Target, the chemotaxis protein CheW: MANQEESSLKVILFQMNTETYGVPVEQVLSIEKVDAITRVPHAAEFVKGVMNLRGLIVPIIDVRERFNMGKTELTKESRIIVVAVDEMKVGLLVDTSKEVLDIDTNKVEKTPDIIGGTSAKYINSVAKIGDNELLLLLNLDRVLNQDDVADLQKIEA

Starting design, an 81-residue minibinder: HLYRYAPLVQDKDDADYIRRRAQRNGVDVLPPFYRSQYDRDPDGFRQRLRGYGVSEADVDFVVRSLDPDHVALLIRLPAPQ

The predicted pose of the binder on its target:
């Protein structure tokens, strides 16, 4: 018998343009302000570079570039969400991230196959967070596939 | 019922804002943990985190990563499998 806690999913919210995305909090290690990012030669276009986070060298993924959403412009609201992917730490550069939300998993639905858009392939599912708002649940394995992870691990070495 | 490691948030104002929004959204979150608490009582700090159900790996990450510019927010999560 499931209790109410088993029907609950807590997510860190982030914004890209007017779209709201969520990452399960257990995948998030930190939320950082943007600091100096060192360019990595020959890295994929969606790799912004690396950042030194208190002695840890963390590759930074430019989410706007990954989603083909146009040119990235950093603002004071920009944030790095550091996530764990297969024991690797990776930073996601996003437009802003300042909220945590508890989602009723009964309101989570699979992303419809006919929904277009460049971000759709990186989304696991959607949830209603109000009468007129959808939350897009990020699938980190689709954002960074096994080949991407292997390439990023070479940068950390 | 376990409080699990929550993200380290750079900047105390950001952490305070995130905590207030989480509370308004019904997310159970503890008052912030600061580096100064660790500096005063390292063993006690670790025991408090452990007492809230934070895994040994997450306790180690917090202690290694928490500096004066960061705040650790603990958010209640279901126990892992």
């Amino acid at each position: 018998m499931a209790n109410q806690e088993e029907s609950s999913l807590k997510v860190i919210l982030f914004q890209m343009n007017t779209e709201t995305y969520g990452v399960p909090v257990e995948q998030v290690l930190s939320i950082e302000k943007v600091d100096a990012i060192t360019r990595v030669p020959h890295a994929a276009e969606f790799v912004k570079g690396v950042m030194n986070l208190r002695g840890l060298i963390v590759p930074i993924i430019d989410v706007r570039e990954r989603f083909n959403m146009g040119k990235t412009e950093l603002t004071k609201e920009s944030r790095i969400i550091v996530v764990a992917v297969d024991e690797m730490k990776v930073g996601l550069l996003v437009d802003t991230s300042k909220e945590v939300l508890d989602i009723d998993t009964n309101k989570v639905e699979k992303t419809p196959d006919i929904i277009g858009g460049t971000s759709a392939k990186y989304i696991n599912s959607v949830a209603k967070i109000g009468d007129n708002e959808l939350l897009l649940l990020l699938n980190l394995d689709r954002v960074l596939n096994q080949d991407d992870v292997a390439d990023l691990q070479k940068i950390e070495a | 019922h376990l409080y699990r490691y929550a993200p380290l948030v750079q900047d105390k104002d950001d952490a305070d804002y995130i905590r207030r929004r989480a509370q308004r959204n019904g997310v159970d979150v503890l008052p912030p943990f600061y580096r100064s608490q660790y500096d005063r009582d390292p063993d006690g700090f670790r025991q408090r985190l452990r007492g809230y159900g934070v895994s040994e790996a997450d306790v180690d990450f917090v202690v290694r990563s928490l500096d004066p510019d960061h705040v650790a927010l603990l958010i209640r999560l279901p126990a892992p499998q």

The site on CheW is built largely from strands. Target Leu29 to Ile31 offer backbone groups for pairing with the binder's first strand, while Val25, Leu56, Val100 and Leu101 provide nonpolar surface among charged residues such as Lys33, Arg54, Arg79, Lys98 and Glu99. All structures here are computer models, and all effects on binding are predictions drawn from them, not measurements. Each variant is made from and compared with the template, the best design so far.

The first variant is Leu8Asp/Ile18Gln. Binder Leu8 pairs its backbone with target Leu29 and Ile31, and Ile18, in the first helix, rests against target Lys98. The pair is predicted to be severely damaging, and no reliable bound arrangement emerges. Burying a charge at the strand junction may be costly, though neither edit is tested alone.

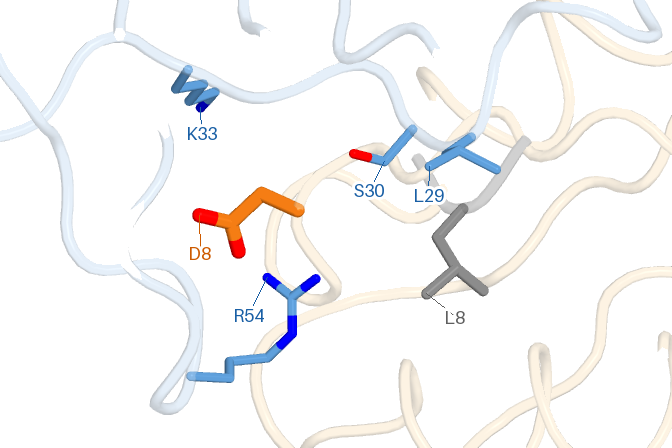
Leu8Asp laid onto the template's pose near target Leu29, Ser30, Lys33 and Arg54, with the old side chain gray, the new one orange and target residues blue. Only one of the repeated predictions is pictured each time, with dashes for its possible hydrogen bonds; the text goes by what most predictions agree on, which may be fewer bonds.

Tyr17Glu replaces a first-helix ring that also lies against target Lys98. The predicted effect is positive, and this variant becomes the template. Glu17 only grazes Lys98, but binder Arg21 now meets that lysine and Asn25 hydrogen-bonds to target Glu99. A negative charge may suit the lysine's surroundings.

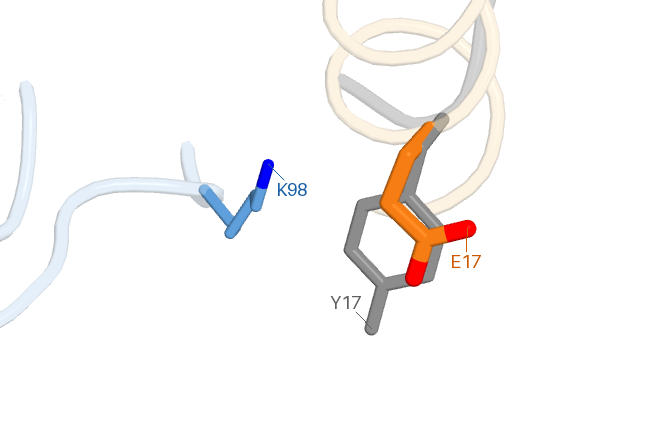
Tyr17Glu beside target Lys98.

Ile18Ala/Leu77Phe shortens another neighbor of target Lys98 and enlarges a second-strand residue touching target Glu26. The combination is computed to be favorable, and both edits are carried forward. Ala18 scarcely reaches Lys98, while Phe77 adds contact with target Val25. Backbone pairing with target Leu29 and Ile31 also passes from binder Leu8 and Gln10 to Val9. Either edit could underlie the gain.

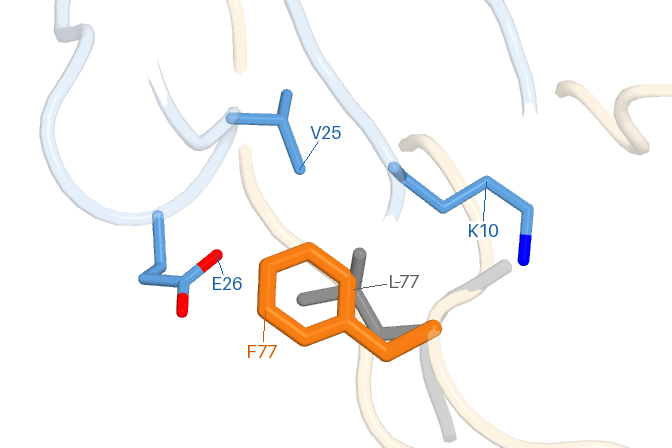
Leu77Phe with target Lys10, Val25 and Glu26.

In Gln10Val/Asp67Val, the original strand glutamine touches target Ile31 and the loop aspartate touches target Arg54. The predicted effect is strongly negative. Val10 nearly loses Ile31, whereas Val67 stays against Arg54. Removing an acid beside that arginine may contribute, as may the loosened strand contact.

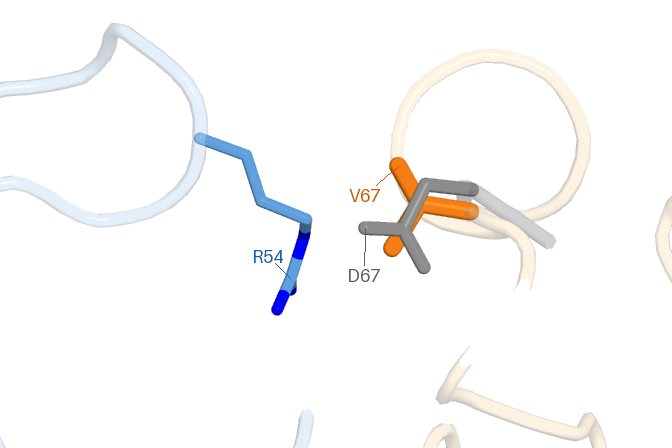
Asp67Val beside target Arg54.

Val9Ile/Phe61Arg alters the strand-pairing valine and a fourth-helix ring that covers target Leu29, Ser30, Leu53, Leu56 and Lys89. This variant is predicted to be very harmful. The binder shifts, pairing reverts to its residues 8 and 10, and Arg61 retains only Leu29. Arginine probably suits this largely nonpolar patch poorly, although the bulkier Ile9 could also disturb the strand.

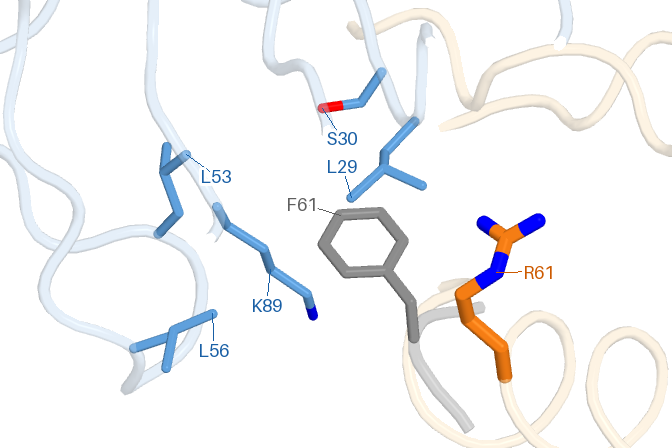
Phe61Arg with target Leu29, Ser30, Leu53, Leu56 and Lys89.

Ala6Val enlarges a first-strand residue in contact with target Val25. It is computed to be highly unfavorable, even though Val6 touches both Val25 and Glu26. The contacts do not explain the loss; there may be little room for a branched side chain.

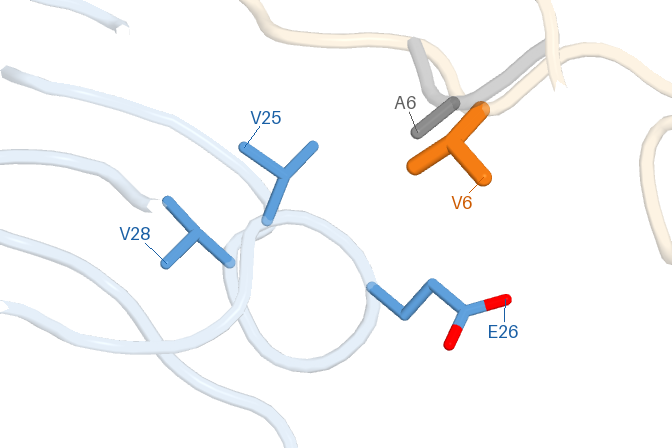
Ala6Val with target Val25, Glu26 and Val28.

Ser65Phe changes a fourth-helix residue joined to target Arg54 by a backbone hydrogen bond. The edit is predicted to be harmful. Phe65 keeps the bond and reaches target Leu53 and Leu56, but binder Phe61 loses Leu56 and Gln10 loses target Ile31. The new ring may compete with Phe61 for the same surface.

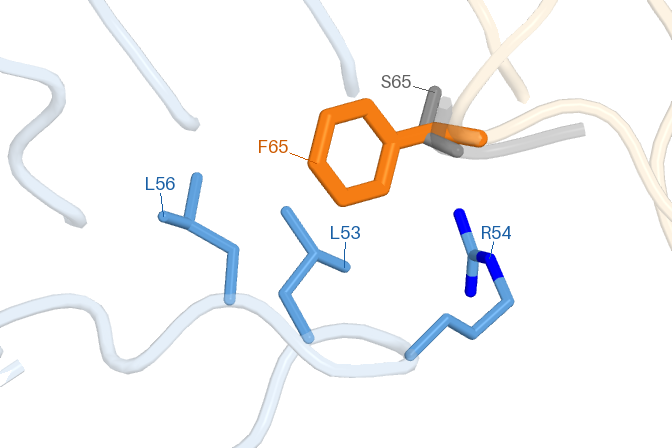
Ser65Phe with target Leu53, Arg54 and Leu56.

Val27Ala trims a loop residue nestled against target Lys10, Val100 and Leu101. The predicted effect is negative. Ala27 makes no lasting contact, and binder Asn25 loses its hold on target Glu99, Val100 and Leu101. The valine thus seems both to fill space and to position its neighbor.

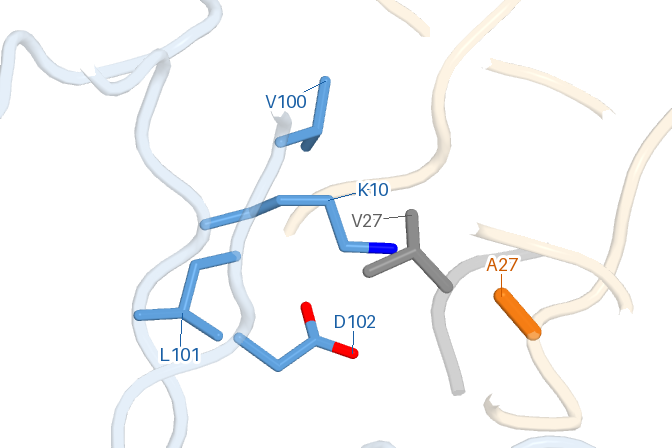
Val27Ala with target Lys10, Val100, Leu101 and Asp102.

Arg64Val/His70Trp replaces a fourth-helix arginine that brushes target Arg54 and Leu56, and a second-strand histidine hydrogen-bonded to Arg54. It is predicted to be severely damaging, leaving no dependable model of the complex. Tryptophan may not fit the histidine's place, and valine, branched close to the backbone, may weaken the helix.

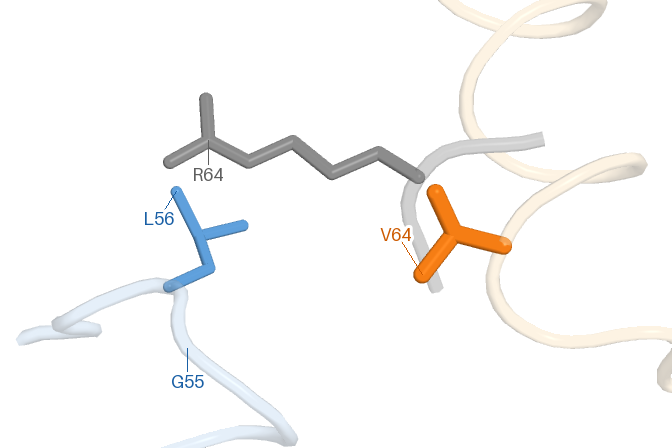
Arg64Val laid onto the template's pose near target Gly55 and Leu56.

Arg21Trp/Arg64Ile removes the same arginine along with Arg21, which lies against target Lys98 and forms a salt bridge with Glu99. The result is computed to be strongly unfavorable, and the binder cannot be placed with confidence. The lost bridge, a branched residue in the fourth helix, or their combination could be responsible.

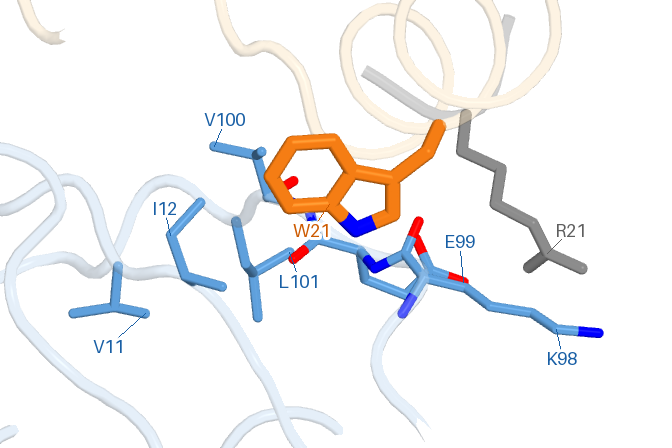
Arg21Trp laid onto the template's pose near target Ile12, Lys98, Glu99 and Val100.

Leu8Phe enlarges a side chain that sits against target Ser30 and Ile31. It is predicted to be damaging. Phe8 reaches target Ile12, Val28, Ile31 and Val100, but binder Ala6 and Gln10 lose their contacts with Val25 and Ile31. The ring perhaps gains surface at the expense of the strand around it.

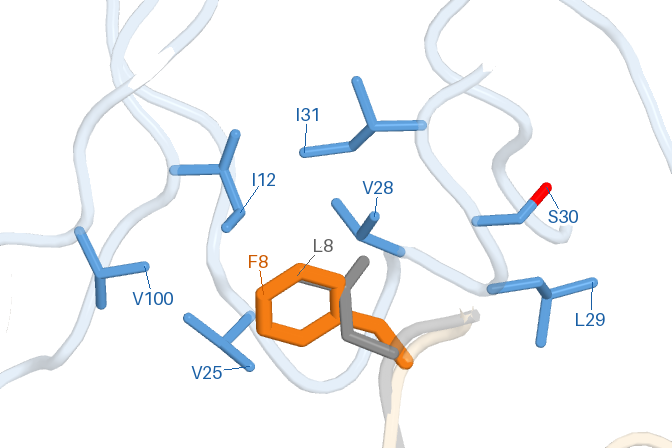
Leu8Phe with target Ile12, Val28, Ser30, Ile31 and Val100.

Ile75Trp edits the second strand where it meets target Val25 and Val100. The predicted effect is strongly negative, with no convincing bound structure. The indole is probably too large for the space isoleucine occupies.

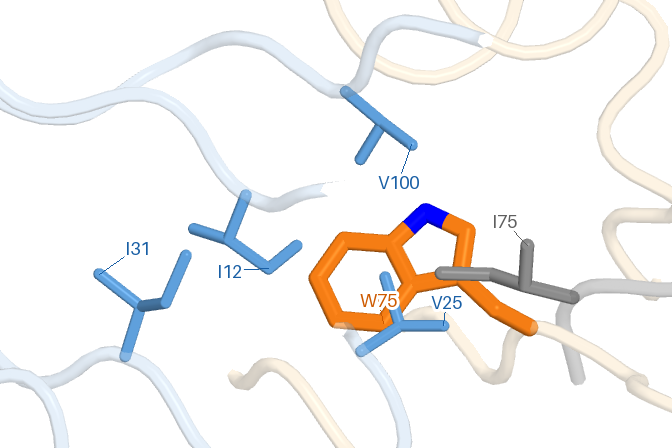
Ile75Trp laid onto the template's pose near target Ile12, Val25, Ile31 and Val100.

Phe77Val removes the ring lying against target Val25 and Glu26. This is predicted to be advantageous, and the variant becomes the template. Val77 touches target Lys10 and Glu26, and binder Pro78 gains contact with target Glu5. A compact residue that favors strands may help this end of the binder settle.

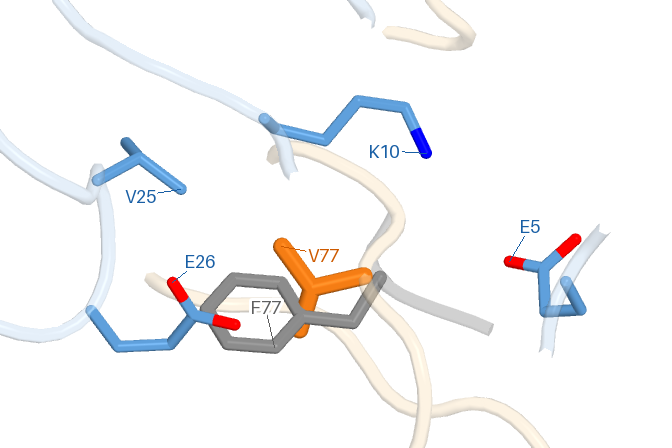
Phe77Val with target Glu5, Lys10, Val25 and Glu26.

His1Tyr/Arg21Trp changes a terminal residue with no stable target contact and the arginine bridged to target Glu99. The pair is predicted to be tolerated, with no clear gain, so the template stays. Tyr1 remains free, and Trp21 touches Glu99 without the bridge. New salt bridges from binder Asp14 to target Lys33 and from Glu17 to Lys98 may compensate. This casts suspicion on Arg64Ile in the earlier pairing, although the template has since changed.

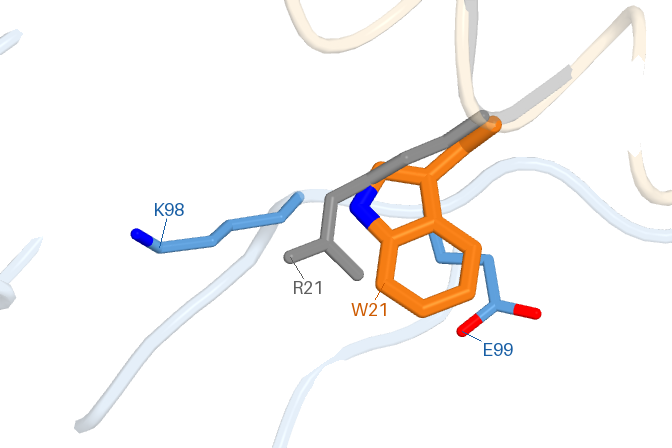
Arg21Trp with target Lys98 and Glu99.

Phe61Tyr/Pro78Val adds a hydroxyl to the ring covering target Leu29, Ser30, Leu56 and Lys89, and replaces the proline against target Glu5 and Ser8. It is predicted to be harmless but no better, and is not kept. Tyr61 preserves the packing and hydrogen-bonds to Ser30, while Val78 makes only glancing contact and binder Arg76 loses its salt bridge to Glu5. Gain and loss may cancel.

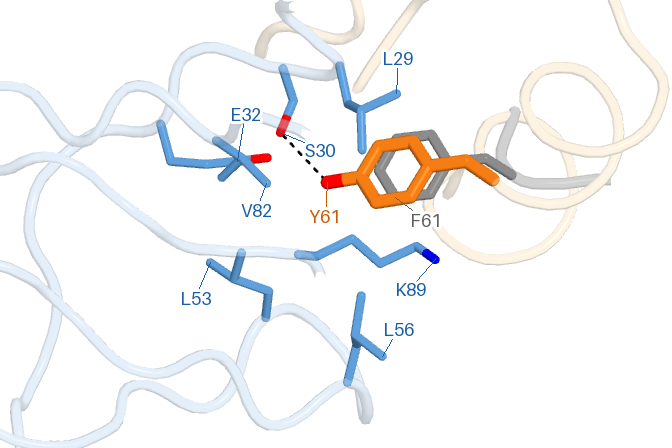
Phe61Tyr with target Leu29, Ser30, Leu56 and Lys89.

Asp14Tyr/Arg21Lys changes the first-helix residues bridged to target Arg79 and Glu99, respectively. The variant is computed to be highly unfavorable. Tyr14 touches target Lys98 and Lys21 touches Glu99, but neither bridge survives, and binder Tyr3, Arg76 and Pro78 lose target Glu5. Since losing the Glu99 bridge can be tolerated, removal of Asp14 is the likelier cause, though it is not isolated.

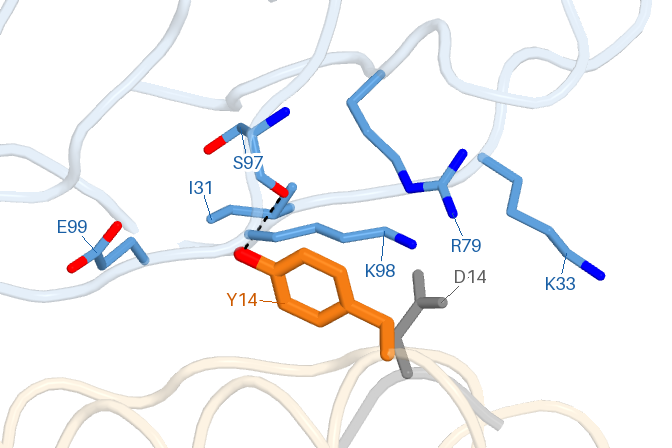
Asp14Tyr with target Lys33, Arg79, Lys98 and Glu99.

The best design overall carries Tyr17Glu/Ile18Ala/Leu77Val, a combination predicted to be highly advantageous relative to the start, and its interface is modelled with confidence.

Final design: HLYRYAPLVQDKDDADEARRRAQRNGVDVLPPFYRSQYDRDPDGFRQRLRGYGVSEADVDFVVRSLDPDHVALLIRVPAPQ

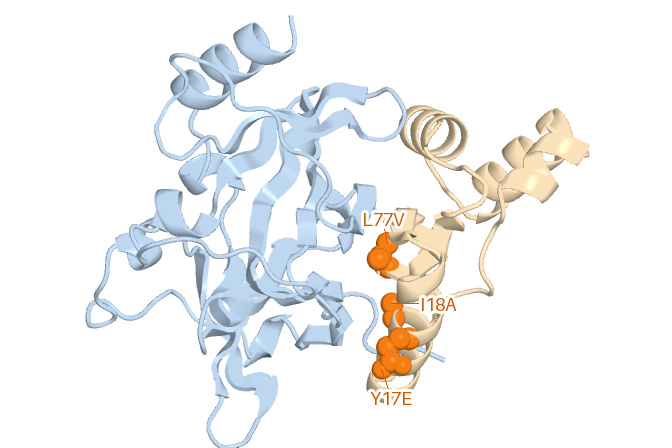
The final complex, with CheW pale blue, the binder pale orange and side chains that differ from the start as orange spheres.

Against CheW, the predictions favor a binder strand that pairs with target Leu29 and Ile31 through Val9, supported by nonpolar side chains of modest size: alanine at 6, leucine at 8, valine at 27 and 77, and isoleucine at 75. Binder position 61 suits phenylalanine or tyrosine over target Leu29 and Leu56. Around this core, the favored designs keep acids at 11, 14 and 17 near target Lys33, Arg79 and Lys98, Asn25 along the target backbone at Val100, and Arg64, Ser65, Asp67 and His70 around target Arg54 and Leu56. Support for several of these comes only from paired edits or modelled contacts, and position 21 appears more permissive. The predictions argue against extra bulk at 6, 8, 65 or 75, against trimming Val27 and, less certainly, against charge at 8 or 61 or branched nonpolar residues at 64.